# Side-chain replacements in a minibinder against a ketoreductase domain

The target was a ketoreductase (KR) domain-containing protein from Agaricineae.

Target sequence: MPSWLITGANRGIGYSVVETLLKNNSNFVIATSRNANAPALVALASKHPKALKVIELDVESPSSIEKAVAEVTPLLPNGLDYLINNAGKNPQPSAKFEDLDLDLFADEVTFNTVVPLRVSRAFLPLVKKSEAKKLIFVSSVLASSHITSLMVNQMNSYTIGKAGLNMLAKKWGASLKSDGVCTAAIHPGWTKTDLSDSIEQWMSKYAAHVPRLTPDEAGAGLVKTSEALTLEKTGLFWHFDGTNLPW

Starting minibinder: GEEEEALRRLAILAIPEPYQIIAEIAEDAEDSDDGDAREEARRIVADLREELEYMMRAFERRFG

Modelled complex:
Amino acid sequence: MPSWLITGANRGIGYSVVETLLKNNSNFVIATSRNANAPALVALASKHPKALKVIELDVESPSSIEKAVAEVTPLLPNGLDYLINNAGKNPQPSAKFEDLDLDLFADEVTFNTVVPLRVSRAFLPLVKKSEAKKLIFVSSVLASSHITSLMVNQMNSYTIGKAGLNMLAKKWGASLKSDGVCTAAIHPGWTKTDLSDSIEQWMSKYAAHVPRLTPDEAGAGLVKTSEALTLEKTGLFWHFDGTNLPW
Amino acid sequence: GEEEEALRRLAILAIPEPYQIIAEIAEDAEDSDDGDAREEARRIVADLREELEYMMRAFERRFG
Repeated sequence: MPSWLITGANRGIGYSVVETLLKNNSNFVIATSRNANAPALVALASKHPKALKVIELDVESPSSIEKAVAEVTPLLPNGLDYLINNAGKNPQPSAKFEDLDLDLFADEVTFNTVVPLRVSRAFLPLVKKSEAKKLIFVSSVLASSHITSLMVNQMNSYTIGKAGLNMLAKKWGASLKSDGVCTAAIHPGWTKTDLSDSIEQWMSKYAAHVPRLTPDEAGAGLVKTSEALTLEKTGLFWHFDGTNLPW
Repeated sequence: GEEEEALRRLAILAIPEPYQIIAEIAEDAEDSDDGDAREEARRIVADLREELEYMMRAFERRFG
């Protein structure tokens, strides 16, 4: 019975992954959130009392991480098959480098790069105990260094944190291969949202072949890509459709 | 060449990505009781929209 733990599961892509996993009655899902009493998670857990456990986890708090490991360990006698590090933040997306609040930048890099390592290190004994042994890091296509010539004045701090996360997945994947643990950085795609007429026209002309995903489709793509990971291809950067992205 | 084609495909994926982030900022700001926070969020959204328009035109100049 595959076991899954997702951080930042109370909204957005993290919540969509939990919903997708619960459609398969073979999964056991641990949804984590800083607020375990979030109404959407409480409602979902009431519908799936045997398949879903909601656990409080503040990924920025080492003591909260320790407490979450202690709560999860007795629930998973066969270990943790999939750990999905989904929690992230982007507090200054329009700031030029000259204008970045550097304390906030340090916090952002800590949250998007260091915290996934701290969480994954704490759960690693459970991951090593499992059959699937997969560490997943939700990243962004914006982390690719190849985009820099077209993306000059936005997402400056965010892209650095996510590029660090990509390198973490790559280097740790190489190190963990001897333990049978697979890592991946995955870009989950984007969900449908209302767009301006100009971006709609641009997308129709240049990006008609790229799907705009429903939340369910984004969750399904991330789950399917995670399930398809192999040790041979550990440490790579993935699109939600199961193909590789350039660094 | 092959590198230019790879960059084109990557740019098609990357250029619309910030719209999800813009939507989240706008939604969070509308829930705020702090008028200064709401005004700052609107300024950030406007800046991001302008940069996305610039990127779409830069894409067209290079790959269109």

All structures and binding outcomes described here were predicted by a computational model, and none was measured.

## Leucine 7 to glutamate, glutamate 53 to aspartate

This variant was expected to bind about as well as the starting design, which remained the incumbent. On the binder's first helix, Glu7 rested against the target's His146 as leucine had. On the second, the shorter Asp53 lost a hydrogen bond to the target's Ser198, suggesting that this bond contributed little.

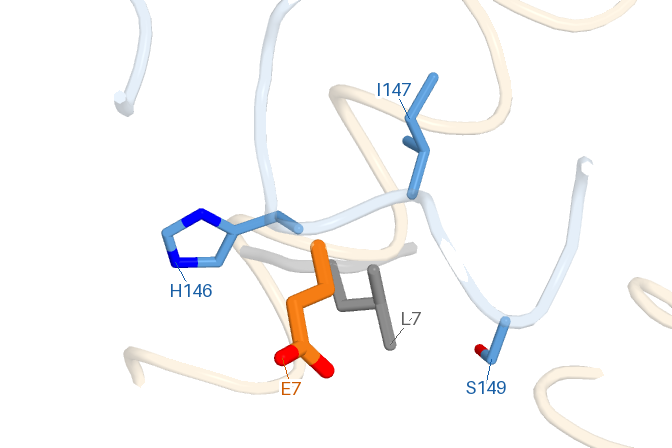
Leucine 7 to glutamate, with the old side chain gray, the new one orange, and target His146, Ile147 and Ser149 blue. Throughout, dashed lines are the polar contacts of just the one model drawn; only those that persist from model to model count as bonds in the text.

## Leucine 13 to phenylalanine, glutamate 17 to isoleucine, leucine 52 to tyrosine

A far weaker binder was expected, and the variant was dropped. Leu13 had packed against the target's Val210 and His239, Glu17 had hydrogen-bonded to its Ser140, and Leu52 had been peripheral. Isoleucine cannot make that bond, a plausible cost, but the variant could not be placed reliably enough to check.

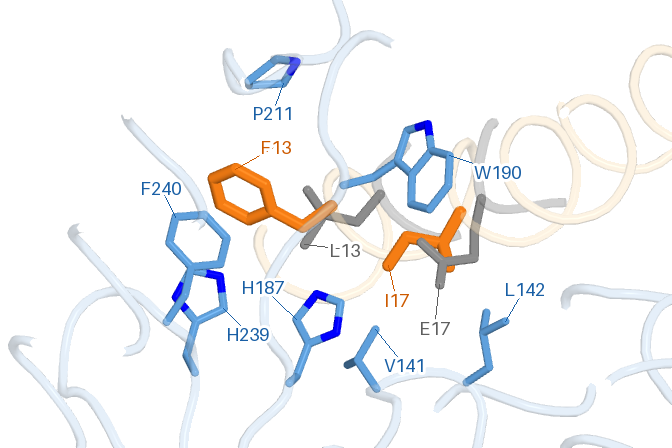
Glutamate 17 to isoleucine and leucine 13 to phenylalanine, with target Val141, Leu142, His187 and His239.

## Leucine 13 to glutamine, glutamine 20 to serine, aspartate 47 to methionine

The model expected a weaker binder than the incumbent and found no convincing placement. Glutamine brought polarity to Leu13's packing site, while serine was probably too short for Gln20's hydrogen bonds to the target's Thr191. Asp47 had lain against the target's Ser94. The three effects could not be separated.

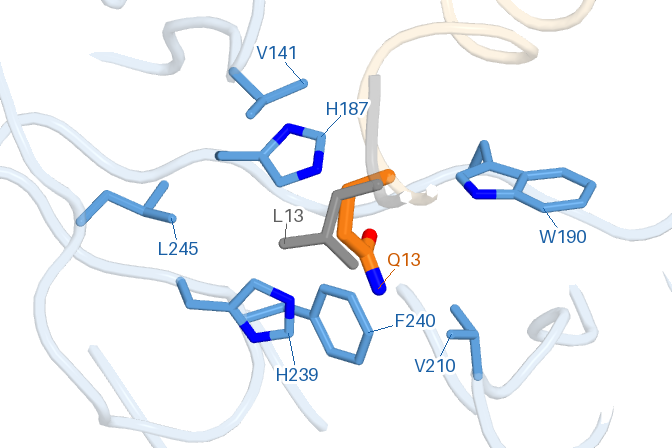
Leucine 13 to glutamine, with target Val141, Val210 and His239.

## Alanine 14 to valine, glycine 64 to isoleucine

This pair was also expected to give a weaker binder, with an uncertain pose. Ala14 had fitted against the target's Val141 and Ile147, where a branched side chain may have lacked room. The terminal Gly64 had only grazed the target's Tyr206, though its replacement could not be cleared of blame.

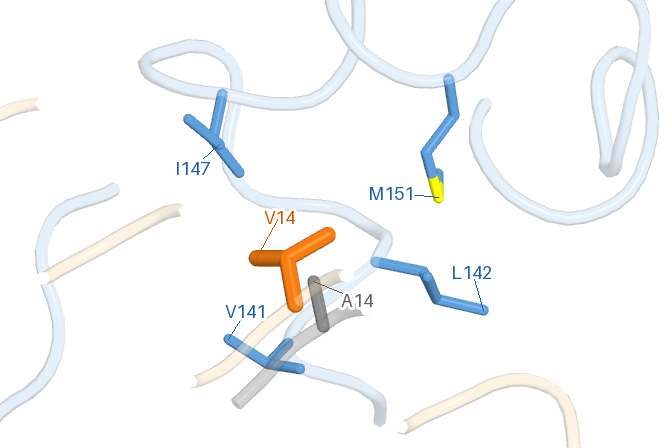
Alanine 14 to valine, with target Val141, Leu142, Ile147 and Met151.

## Alanine 11 to glycine, alanine 23 to leucine, isoleucine 44 to methionine

Again the expectation was a weaker binder, and no dependable complex emerged. Both alanines had scarcely reached the target, and Ile44 had packed on its loop residue Pro93. These contacts did not explain the loss, although glycine might have destabilized the first helix.

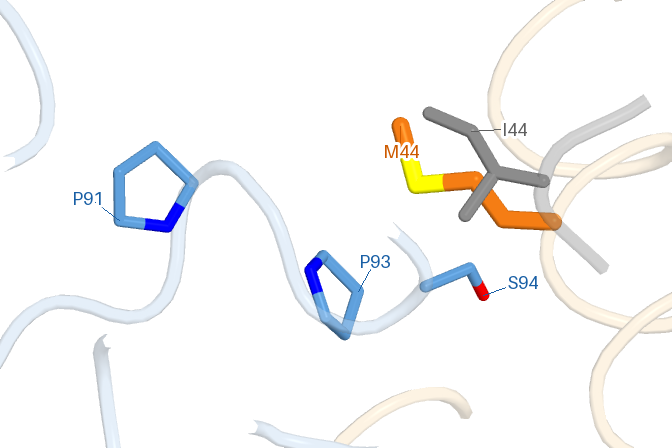
Isoleucine 44 to methionine, with target Pro91, Pro93 and Ser94.

## Isoleucine 44 to serine, phenylalanine 59 to lysine

The variant was expected to be a far weaker binder. Phe59, late in the second helix, had packed against Trp202 and Tyr206 on a target helix. A charged lysine seemed a poor partner for those rings, and serine offered the target's Pro93 less surface, but the new arrangement was unresolved.

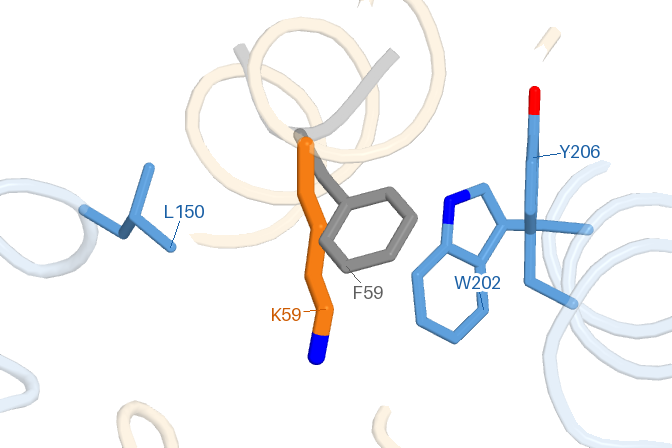
Phenylalanine 59 to lysine, overlaid on the earlier design's pose, with target Leu150, Trp202 and Tyr206.

## Glutamate 17 to lysine, phenylalanine 59 to leucine

These replacements were likewise expected to make a far weaker binder, with no trustworthy pose. Lysine reversed the charge beside the target's Ser140, and leucine kept position 59 hydrophobic but removed its ring. Either could have been responsible.

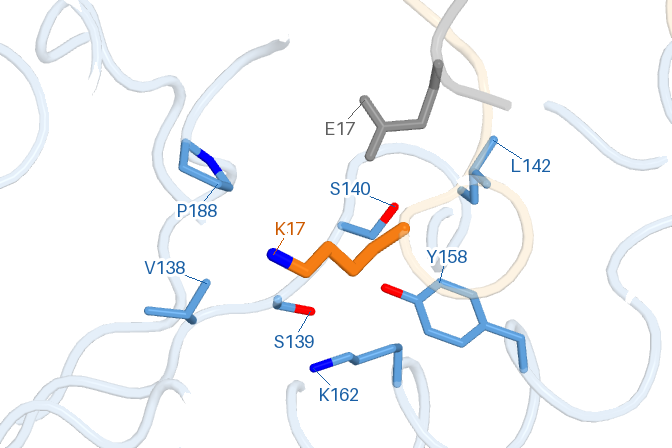
Glutamate 17 to lysine, overlaid on the earlier design's pose, with target Ser140, Leu142, Tyr158 and Lys162.

## Leucine 13 to tyrosine, leucine 52 to arginine, glutamate 60 to glutamine

The prediction was for a far weaker binder that could not be positioned with confidence. Tyrosine added a hydroxyl where Leu13 had met the target's Val210 and His239, and arginine put a charge at the marginal position 52. Glutamine neutralized Glu60, which had lain against the target's Trp202 and Tyr206. No single cause stood out.

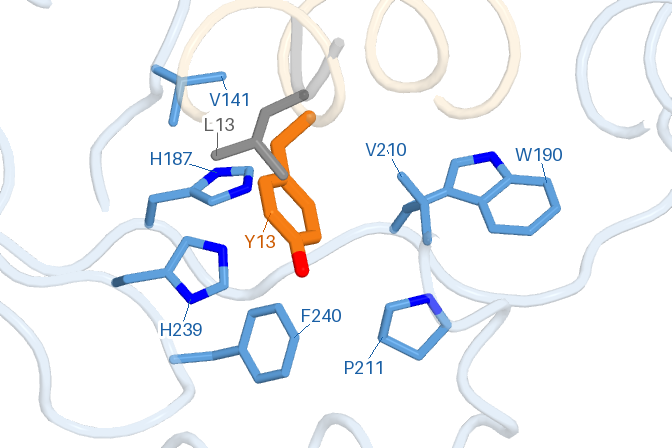
Leucine 13 to tyrosine, with target Val141, Trp190, Val210 and His239.

## Leucine 10 to phenylalanine, isoleucine 12 to tyrosine, phenylalanine 59 to methionine

This variant was expected to be a far weaker binder, and the starting design stayed the incumbent. Leu10 had nestled among the target's Val141, Ser144, His146, Ile147 and Pro246, and Ile12 against its Ala207 and His209. Larger rings may have crowded these sites while position 59 lost its own, but no reliable pose was available.

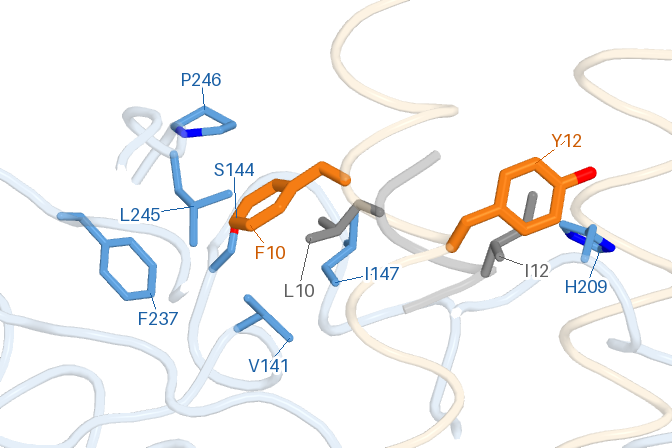
Leucine 10 to phenylalanine and isoleucine 12 to tyrosine, with target Val141, Ile147, His209 and Pro246.

## Proline 18 to methionine, tyrosine 19 to glutamine, alanine 58 to glutamate

The variant was expected to be a far stronger binder and became the incumbent. Met18 kept proline's contacts with the target's Gln154 and Met155 and also reached its Leu142. Gln19 still packed on the target's Ile199 but gave up Leu195, while Glu58, like alanine, only brushed the target's Leu150.

Methionine plausibly filled a hydrophobic space and restored a backbone amide hydrogen to the first helix. The replacements arrived together, however, and contacts shifted elsewhere along that helix, so none could take sole credit.

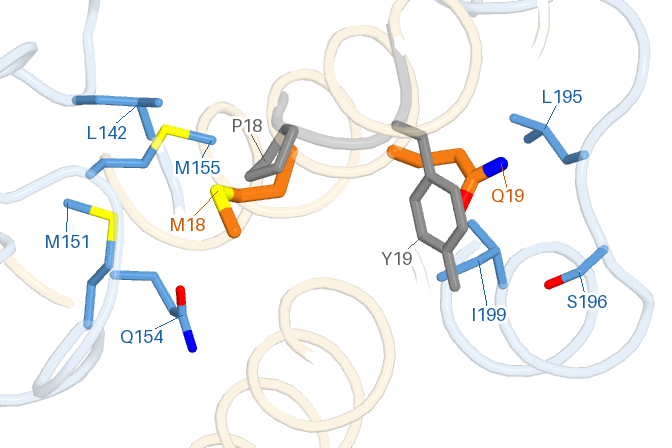
Tyrosine 19 to glutamine and proline 18 to methionine, with target Leu142, Gln154, Met155, Leu195 and Ile199.

## Alanine 11 to valine, alanine 23 to valine, glutamate 60 to glycine

Expected binding was essentially level with the new incumbent, which was kept. Val11 packed against the target's Ile147, Leu150 and Trp202, which alanine had hardly reached. Meanwhile Val23 lost contact with the target's Lys192, and Gly60 gave up a hydrogen bond to its Tyr206. Gains and losses may have cancelled.

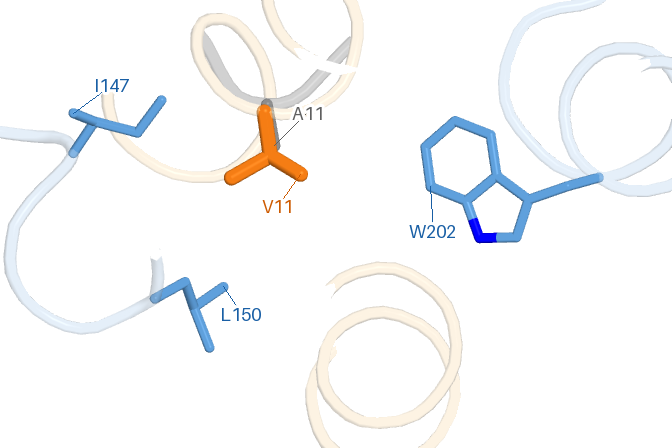
Alanine 11 to valine, with target Ile147, Leu150 and Trp202.

## Isoleucine 44 to serine, glutamate 51 to aspartate

Neither a stronger nor a weaker binder was expected. Ser44 traded packing on the target's Pro93 for a hydrogen bond to Ser94, and Asp51 kept the target's Gln154 but lost Asn153. Serine's acceptance here pointed toward Lys59 as the earlier problem when the two were paired, though the background had changed.

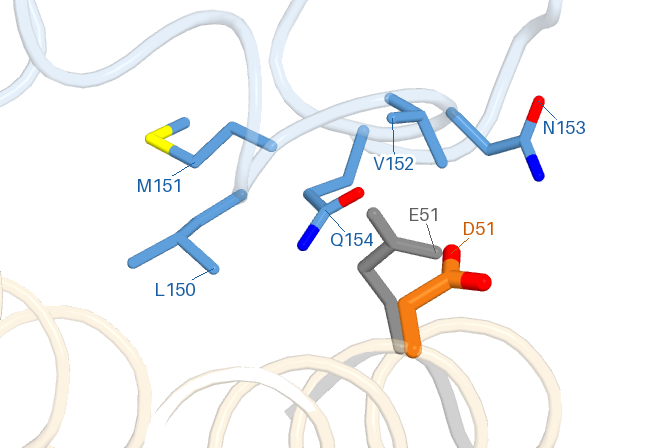
Glutamate 51 to aspartate, with target Val152, Asn153 and Gln154.

## Glutamine 19 to leucine, leucine 48 to isoleucine

The variant was expected to bind much like the incumbent and was not retained. Leu19 recovered packing on the target's Leu195, while Ile48 kept the target's Pro93 and Met155 but lost Ser94 and Gln154. Position 19 evidently did not require a polar side chain.

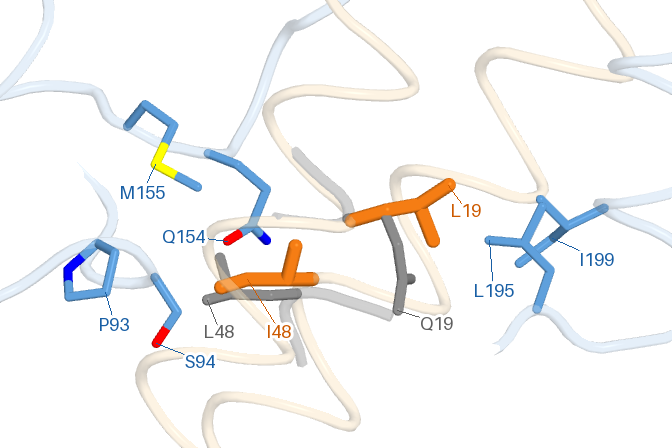
Leucine 48 to isoleucine and glutamine 19 to leucine, with target Pro93, Met155, Leu195 and Ile199.

## Leucine 10 to phenylalanine, isoleucine 21 to leucine

Together these were expected to yield a weaker binder. Phe10 touched the same target residues as leucine, and Leu21 added the target's Tyr158 to its contact with Met155. However, the binder's Arg9 lost hydrogen bonds to the target's Thr243 and Asn244. The larger ring may have displaced its neighbor, which would fit both setbacks involving Phe10, though it was never tried alone.

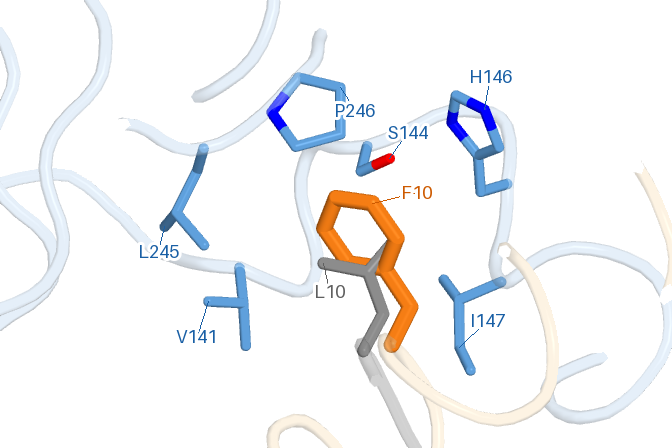
Leucine 10 to phenylalanine, with target Val141, Ser144, His146 and Pro246.

## Glutamate 17 to aspartate, glutamate 27 to aspartate

Shortening both acids left expected binding about the same. Asp17 still packed on the target's His187 but lost the hydrogen bonds to it and to Ser140. Asp27 lost a glancing contact with the target's Lys192. Those bonds thus appeared dispensable here, so any harm from isoleucine or lysine at position 17 may have involved charge or shape instead.

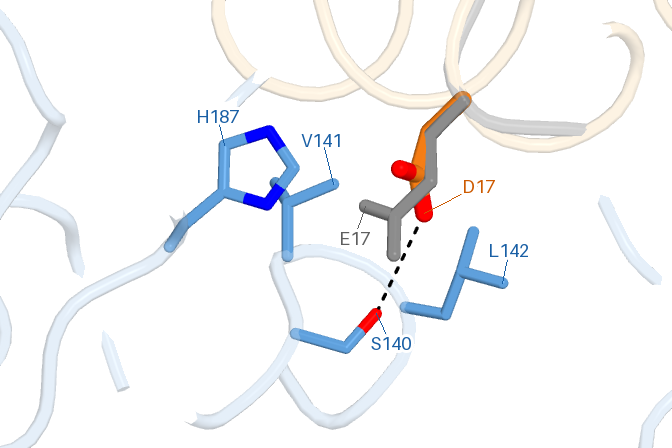
Glutamate 17 to aspartate, with target Ser140, Leu142 and His187.

## Proline 16 to leucine, arginine 62 to glutamine

A stronger binder was expected, and this variant took over as incumbent. Where proline had packed only on the target's Met203, Leu16 also reached Thr191 and Val210. Gln62 preserved arginine's hydrogen bond to the target's Ser149, and the binder's Arg9 gained a salt bridge to the target's Asp241. Better packing and a more regular helix at position 16 offered the likelier explanation, although the pair was not separated.

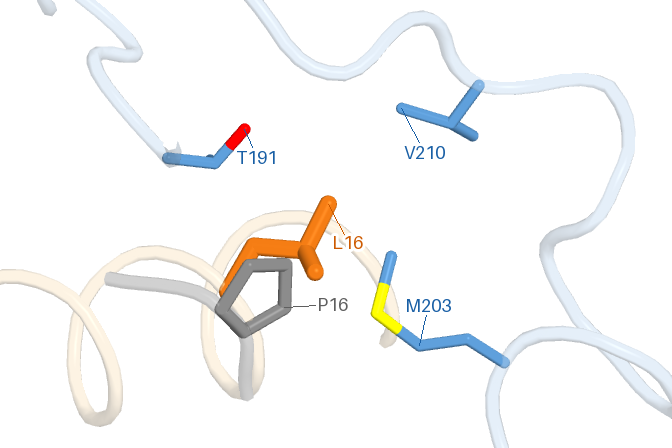
Proline 16 to leucine, with target Thr191, Met203 and Val210.

## Aspartate 28 to glutamine, isoleucine 44 to threonine, glutamate 53 to histidine

No appreciable change in binding was expected, so the incumbent stood. Gln28 gave up a salt bridge to the target's Arg11, His53 lost the hydrogen bond to its Ser198, and Thr44 still packed on its Pro93. Neither polar link seemed essential, perhaps because water competes well for such partners.

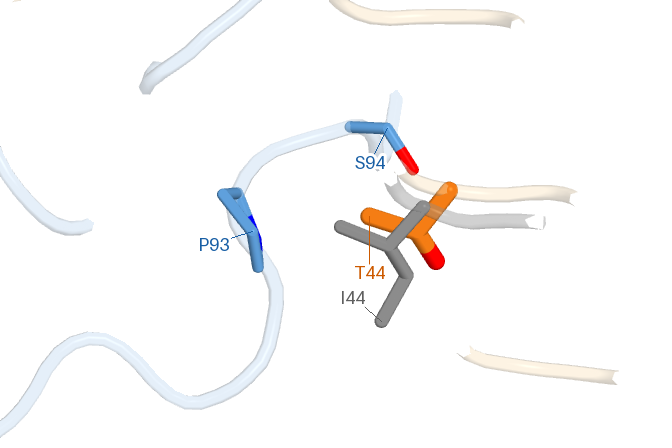
Isoleucine 44 to threonine, with target Pro93 and Ser94.

## Leucine 13 to phenylalanine, glutamate 60 to methionine

This variant was expected to match the incumbent and was not carried forward. Phe13 kept the target's Val141 and His239 and added Leu245. Met60 exchanged a salt bridge to the target's Lys205 and a hydrogen bond to Tyr206 for added packing on Trp202. Phenylalanine therefore fitted position 13 in this background, so the earlier loss could not simply be blamed on its size.

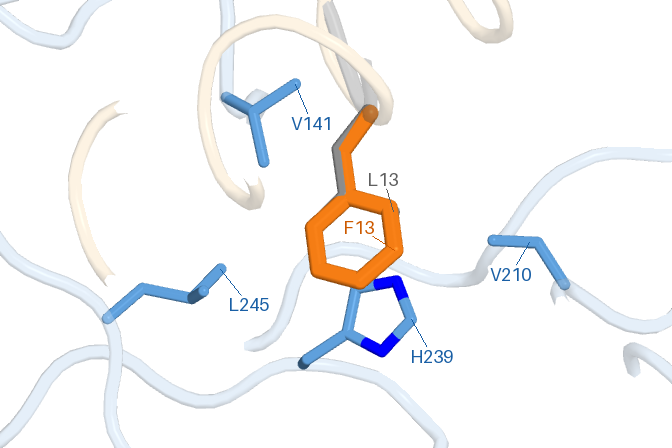
Leucine 13 to phenylalanine, with target Val141, Val210, His239 and Leu245.

## The best design and what the target wanted

The best design carried Leu16, Met18, Gln19, Glu58 and Gln62. It was expected to be a far stronger binder than the start, with a confidently modelled interface.

Final sequence: GEEEEALRRLAILAILEMQQIIAEIAEDAEDSDDGDAREEARRIVADLREELEYMMREFERQFG

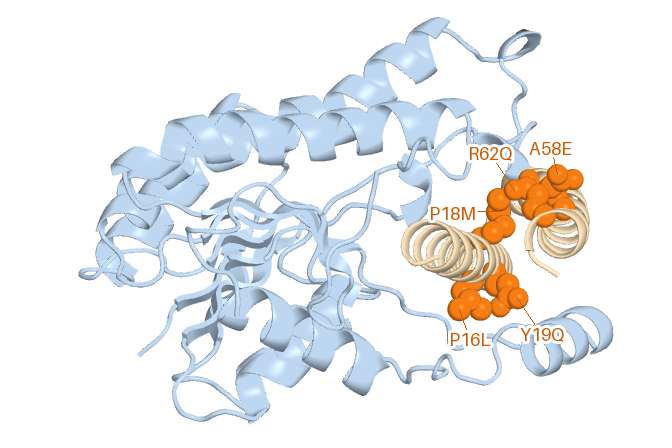
The final complex, with the target pale blue, the binder pale orange and side chains that differ from the start as orange spheres.

The predictions favored a largely hydrophobic first-helix face. Both improvements included replacing a proline there: Leu16 ended against the target's Met203 and Val210, and Met18 against its Met151 and Met155. The models also favored leucine at binder position 10, a small residue at 14, leucine or phenylalanine at 13, an acid at 17, and Gln20 bonded to the target's Thr191.

On the second helix, they favored an aliphatic residue at 48 beside the target's Pro93, and Phe59 against its Trp202 and Tyr206. Binder positions 7, 19, 28, 44, 53 and 60 accepted varied chemistry.

The predictions argued against losing the ring at 59, enlarging 10 or 14, placing polar groups at 13, or removing the acid at 17. Each warning remained an inference, since every variant combined several replacements.